A lone arginine sits among the acidic side chains and tyrosines of this site on the target, a halobacterial output domain-containing protein. All structures and binding changes described here were computed, not measured in the lab.

Target sequence: MVSFTILNEAIATYNEYRSPMATAELVSYAEDAFTVRFKGPFCRMCCDYDYFEDLIYELDDLGEDPSLIDINEITYEENEKFVVEFSII

Starting minibinder, 92 residues: GLLYEEASEEERYRFMRALHKVAFQLAQAESKGLSVEEIKRRLAKRGVDLEDYRLLKRIFEGDEDLVLGFFREMPLSRSVFESFKEFLREVV

The binder's first helix lay across the site, while its second reached the target's Tyr57, Asp60 and Asp61. Each candidate changed the binder and was compared with the reference, the best design up to that point.

## Candidate 1

The changes were phenylalanine 24 to aspartate and phenylalanine 70 to leucine. On helix 1, Phe24 had nestled against target Tyr17, Arg18, Met21 and Tyr51; on helix 4, Phe70 had grazed Met45. The variant was predicted to bind far less strongly. Asp24 formed a salt bridge with target Arg18 but lay near Glu58, suggesting charge repulsion on top of lost aromatic packing.

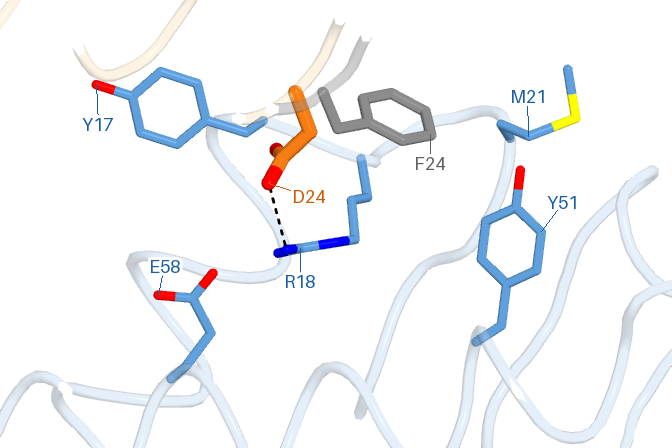
Phenylalanine 24 to aspartate (old side chain gray, new orange), with target Tyr17, Arg18, Tyr51 and Glu58 in blue. Only one of the repeated predictions is pictured each time, with dashes for its possible hydrogen bonds; only those that persist from model to model count as bonds in the text.

## Candidate 2

Arginine 17 to methionine (helix 1) and arginine 42 to methionine (helix 2) replaced the salt-bridge partners of target Asp50 and Asp61, respectively. In simulations, the variant bound much less favorably than the reference. It could not be placed reliably, perhaps because neutral methionine cannot balance those acids.

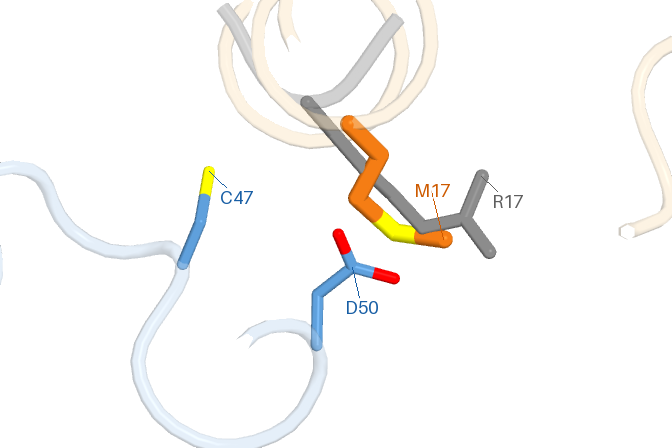
Arginine 17 to methionine, with target Cys47 and Asp50.

## Candidate 3

This combined glutamine 25 to arginine, alanine 44 to serine and arginine 58 to alanine, on helices 1, 2 and 3. Only Gln25 had reached the target, brushing Arg18. Binding was expected to fall sharply. No dependable arrangement emerged to explain why.

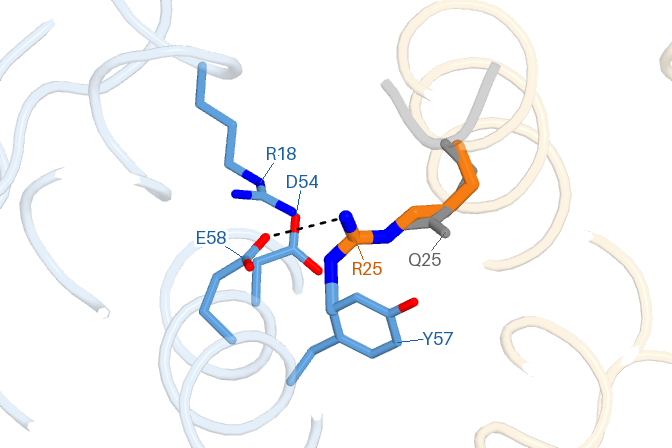
Glutamine 25 to arginine, with target Arg18, Asp54, Tyr57 and Glu58.

## Candidate 4

Helix 1 received arginine 17 to histidine, phenylalanine 24 to glutamine and glutamine 28 to histidine. Their target partners had included Asp50, Tyr51 and Glu58, respectively. The computed verdict was greatly reduced binding. Placement was uncertain, plausibly because a positive charge and an aromatic anchor disappeared together.

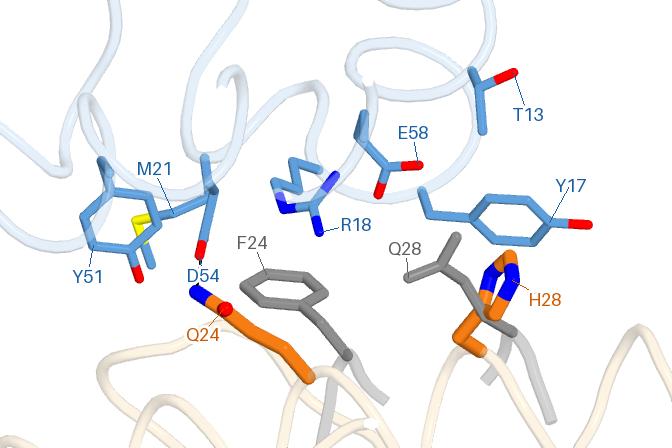
Phenylalanine 24 to glutamine and glutamine 28 to histidine, with target Tyr17, Tyr51 and Glu58.

## Candidate 5

Serine 31 to lysine came with leucine 34 to tryptophan, in a loop, and arginine 58 to alanine. Only Ser31 had made steady contact, hydrogen-bonding to target Tyr17. The variant was predicted to bind more strongly and became the reference. Lys31 lay against Tyr17, while the other two stayed clear of the target. Its long side chain may suit the ring, though no change was tested alone.

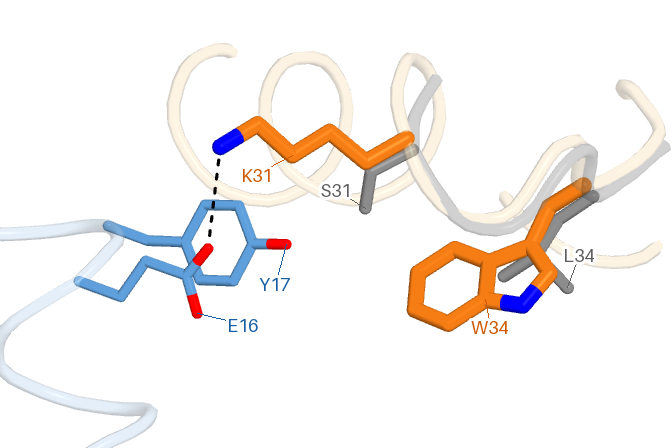
Serine 31 to lysine and leucine 34 to tryptophan, with target Glu16 and Tyr17.

## Candidate 6

Glutamine 25 to arginine, alanine 44 to serine and phenylalanine 70 to leucine came next. Of these, only Gln25 had touched the target, lightly at Arg18. Simulated binding was far less favorable than the reference's. Arg25 paired with target Asp61, while binder Lys45 lost a backbone hydrogen bond to target Tyr57. These contacts did not explain so large a drop.

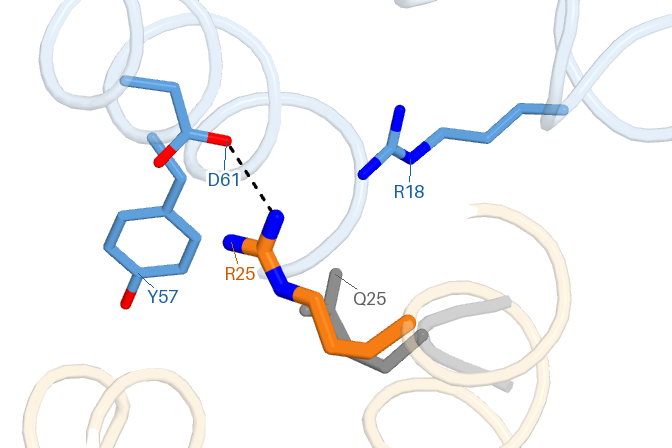
Glutamine 25 to arginine, with target Arg18, Tyr57 and Asp61.

## Candidate 7

Glutamine 28 to methionine accompanied arginine 46 to phenylalanine. Gln28 had rested on target Tyr17; Arg46, on helix 2, had lain against Tyr57 and paired with Asp61. Binding was expected to decrease steeply. The complex was poorly defined, possibly because two nonpolar replacements suited this acidic surface badly.

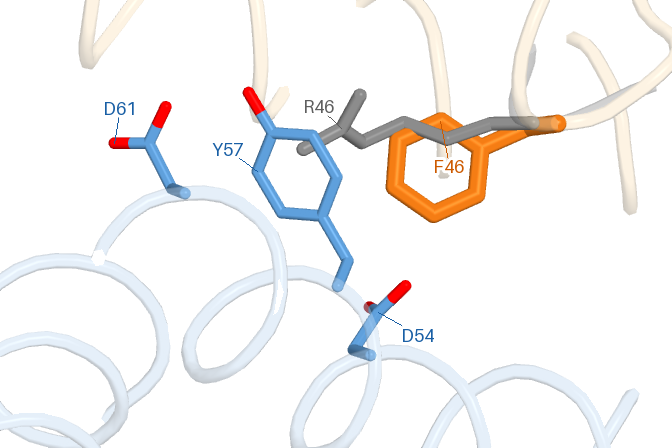
Arginine 46 to phenylalanine, with target Asp54, Tyr57 and Asp61.

## Candidate 8

Glutamine 25 to arginine was paired with proline 75 to glycine. Gln25 had skimmed target Arg18, and Pro75, in a loop, had rested on target Pro20. The computed verdict was greatly improved binding, making this the reference.

Arg25 formed a salt bridge with target Asp61 and a hydrogen bond to the Tyr57 backbone, while Gly75 only brushed Met21. Binder His20 switched its hydrogen bond from target Tyr51 to Asp54. Since Arg25 had also appeared in two poorly performing candidates, any benefit seemed to depend on context; a looser loop may have let the helices settle differently.

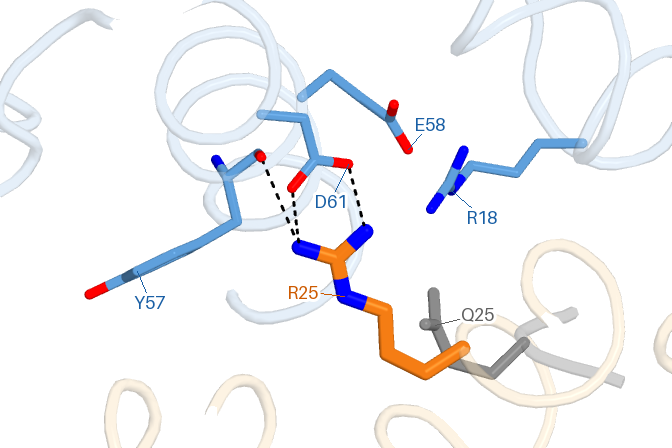
Glutamine 25 to arginine, with target Arg18, Tyr57, Glu58 and Asp61.

## Candidate 9

The changes were phenylalanine 24 to tryptophan, arginine 46 to glutamate and methionine 74 to glycine. In the reference, Phe24 touched target Tyr17, Arg18 and Tyr51, Arg46 paired with Glu53 and Asp54, and Met74 grazed Met21 and Tyr51. Predicted binding was far weaker. Trp24 kept the packing and hydrogen-bonded to Tyr51, but Glu46 sat near target Asp54, making repulsion a likely contributor.

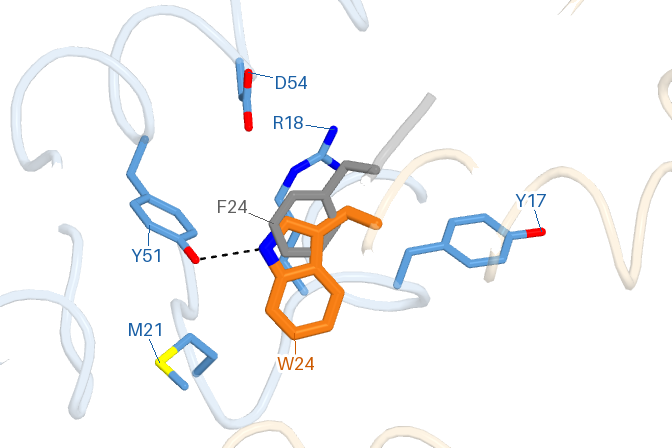
Phenylalanine 24 to tryptophan, with target Tyr17, Arg18, Met21 and Tyr51.

## Candidate 10

Phenylalanine 24 to glutamine and lysine 31 to leucine altered two neighbors of target Tyr17; Lys31 had also paired with Glu16. In simulations, the variant bound much less favorably. Leu31 kept the tyrosine contact without the salt bridge, and Gln24 scarcely reached its partners. Both losses may have mattered.

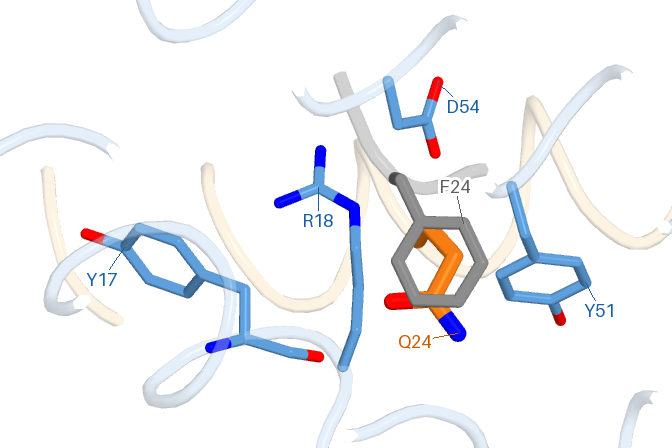
Phenylalanine 24 to glutamine, with target Tyr17, Arg18 and Tyr51.

## Candidate 11

This combined arginine 25 to glutamate, glutamine 28 to valine and arginine 46 to serine. Between them, the old residues had engaged target Glu53, Asp54, Glu58 and Asp61. Binding was expected to drop far below the reference's. No reliable placement emerged; removing two positive charges and adding a negative one probably mismatched these acids.

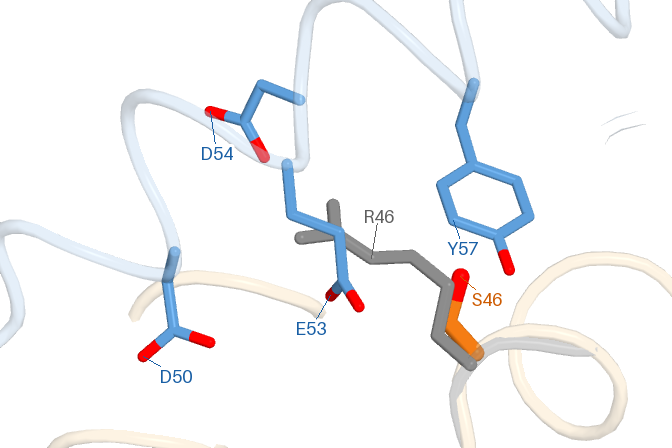
Arginine 46 to serine, overlaid on the reference's pose, with target Asp50, Glu53, Asp54 and Tyr57.

## Candidate 12

Arginine 46 to lysine came with glycine 75 to methionine. Arg46 had engaged target Glu53, Asp54, Tyr57 and the Asp50 backbone; Gly75 had brushed Met21. The modelled verdict was greatly reduced binding. Met75 settled against target Pro20 and Met21, while Lys46 kept only Asp54 and Tyr57. Lysine's single amino group may not replace arginine's branched tip, or the bulkier loop may have interfered.

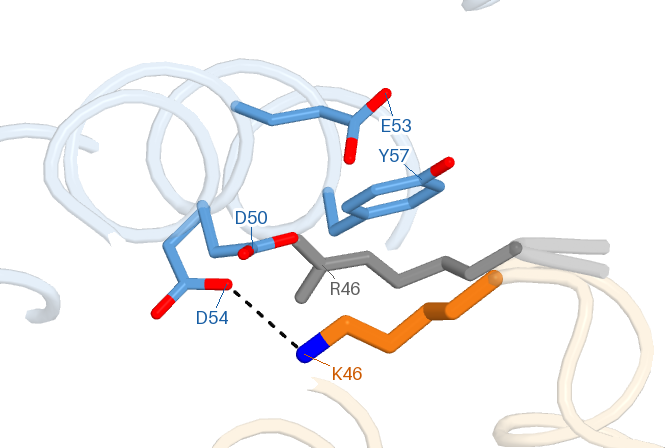
Arginine 46 to lysine, with target Asp50, Glu53, Asp54 and Tyr57.

## Candidate 13

Histidine 20 to arginine and phenylalanine 24 to glutamine replaced two rings touching target Tyr51. The variant was predicted to bind far less strongly. Arg20 paired with target Asp54 but approached the positive Arg18, to which Gln24 hydrogen-bonded. Repulsion and the loss of Phe24's tyrosine contacts probably outweighed these new bonds.

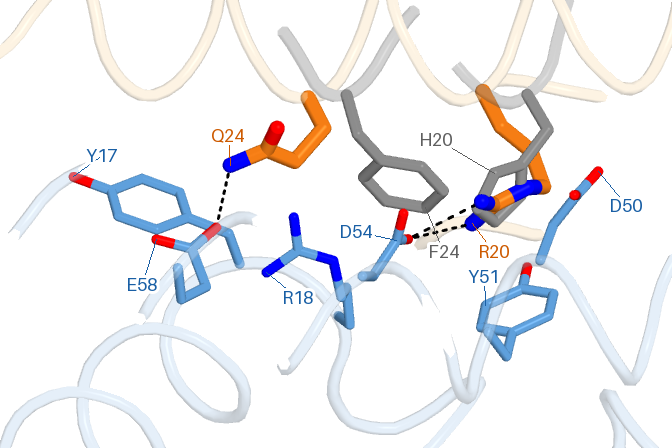
Histidine 20 to arginine and phenylalanine 24 to glutamine, with target Arg18, Tyr51 and Asp54.

## Candidate 14

The changes were phenylalanine 24 to isoleucine, glutamine 28 to tyrosine and arginine 46 to histidine. The first two residues had touched target Tyr17, and the third had bridged Glu53 and Asp54. Simulated binding was much less favorable. Tyr28 gained contacts with target Thr13 and Arg18, but Ile24 retained only Arg18 and His46 only Tyr57, apparently a poor trade.

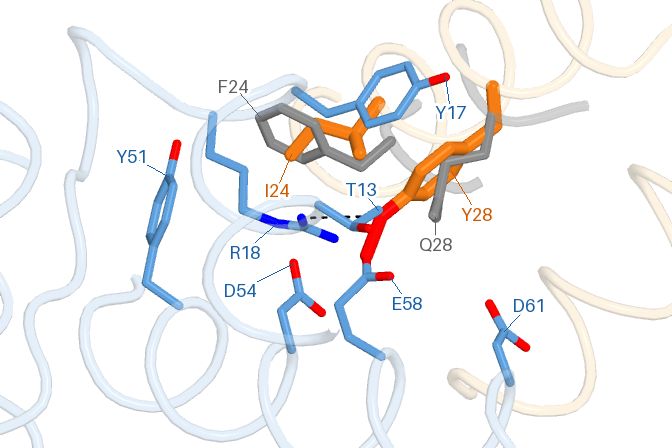
Glutamine 28 to tyrosine and phenylalanine 24 to isoleucine, with target Thr13, Tyr17, Arg18 and Glu58.

## Candidate 15

Histidine 20 to isoleucine joined alanine 27 to leucine and arginine 46 to glutamine. His20 and Arg46 had shared target Asp54, and Ala27 had touched Tyr17. Binding was expected to decrease greatly. Leu27 stayed on Tyr17 and Gln46 hydrogen-bonded to Asp54, but losing His20's hydrogen bond and Arg46's salt bridges was probably costly.

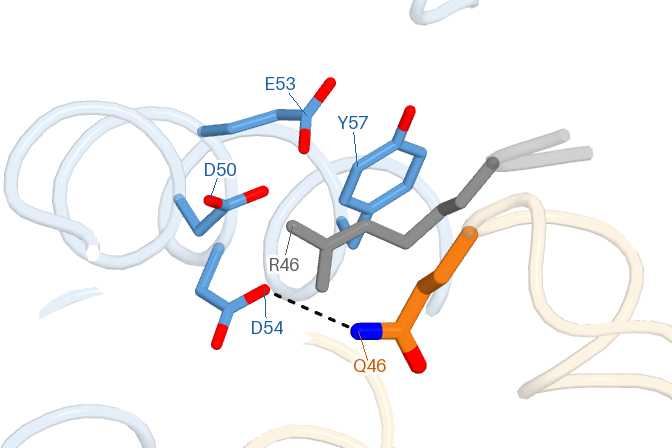
Arginine 46 to glutamine, with target Glu53, Asp54 and Tyr57.

## Candidate 16

Phenylalanine 24 to valine, lysine 31 to aspartate and leucine 76 to isoleucine changed three residues touching target Tyr17, the last only faintly. The computed verdict was much weaker binding. Val24 reached only target Arg18, and Asp31 hydrogen-bonded to Tyr17 but faced Glu16. Reduced packing and repulsion were plausible causes.

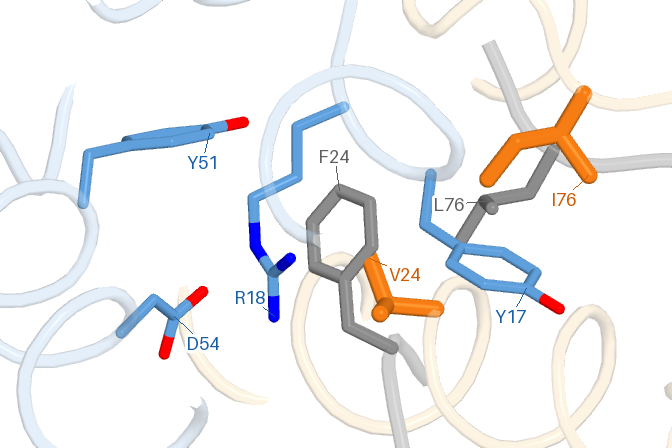
Phenylalanine 24 to valine and leucine 76 to isoleucine, with target Tyr17, Arg18 and Tyr51.

## Candidate 17

Histidine 20 to tyrosine accompanied phenylalanine 24 to asparagine. His20 had contacted target Asp50, Tyr51 and Asp54, while Phe24 had spanned Tyr17, Arg18 and Tyr51. The variant was predicted to bind less strongly. Tyr20 preserved histidine's contacts, but Asn24 only hydrogen-bonded to Arg18, and binder Arg25 shifted from target Asp61 to Asp54, near Arg18. Lost packing again seemed a likely factor.

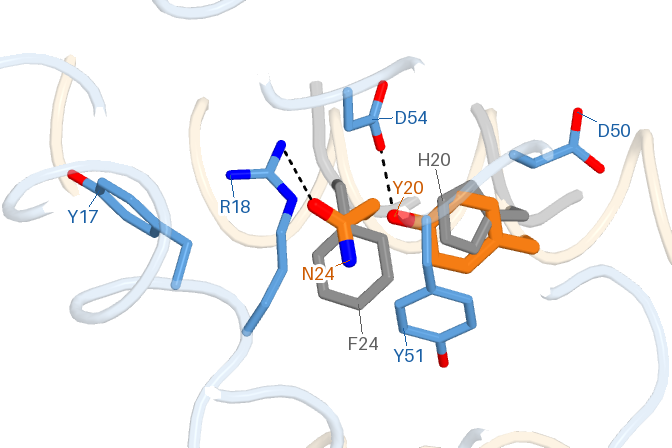
Histidine 20 to tyrosine and phenylalanine 24 to asparagine, with target Arg18, Tyr51 and Asp54.

## The resulting design

Candidate 8 was the best overall, with a confidently modelled interface and predicted binding far better than the start's. It carried serine 31 to lysine, leucine 34 to tryptophan, arginine 58 to alanine, glutamine 25 to arginine and proline 75 to glycine.

Final sequence: GLLYEEASEEERYRFMRALHKVAFRLAQAEKKGWSVEEIKRRLAKRGVDLEDYRLLKAIFEGDEDLVLGFFREMGLSRSVFESFKEFLREVV

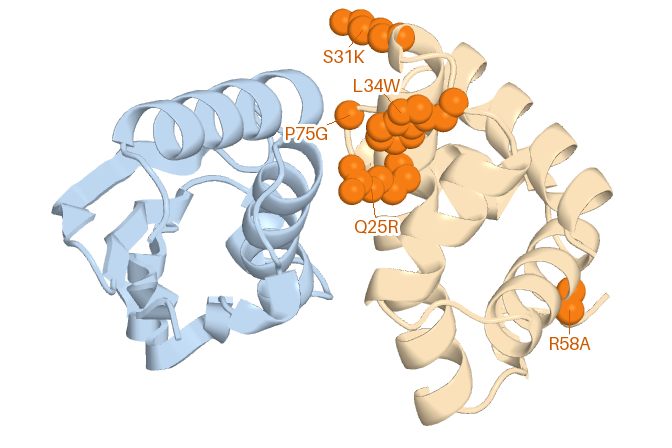
The final complex, with the target pale blue, the binder pale orange and changed side chains as orange spheres.

The predictions favored an aromatic center surrounded by positive charges, although changes always came in groups, so individual roles remained inferences. At the center, binder Phe24 covered target Tyr17, Arg18 and Tyr51, while the hydrogen-bonding His20 and Gln28 met target Asp54 and Glu58. Around them, binder Arg17 and Lys21 paired with target Asp50, Arg25 and Arg42 with Asp61, Lys31 with Glu16, Lys45 with Asp60, and Arg46 with Glu53 and Asp54. Glycine at binder position 75 may have helped this arrangement.

The predictions disfavored every candidate that replaced binder Phe24 or Arg46, even with tryptophan or lysine, respectively. They also argued against removing the surrounding salt bridges or putting acids at binder positions 24, 25, 31 or 46. Positive charge appeared to need careful placement too: at binder position 20, it came close to the target's own Arg18.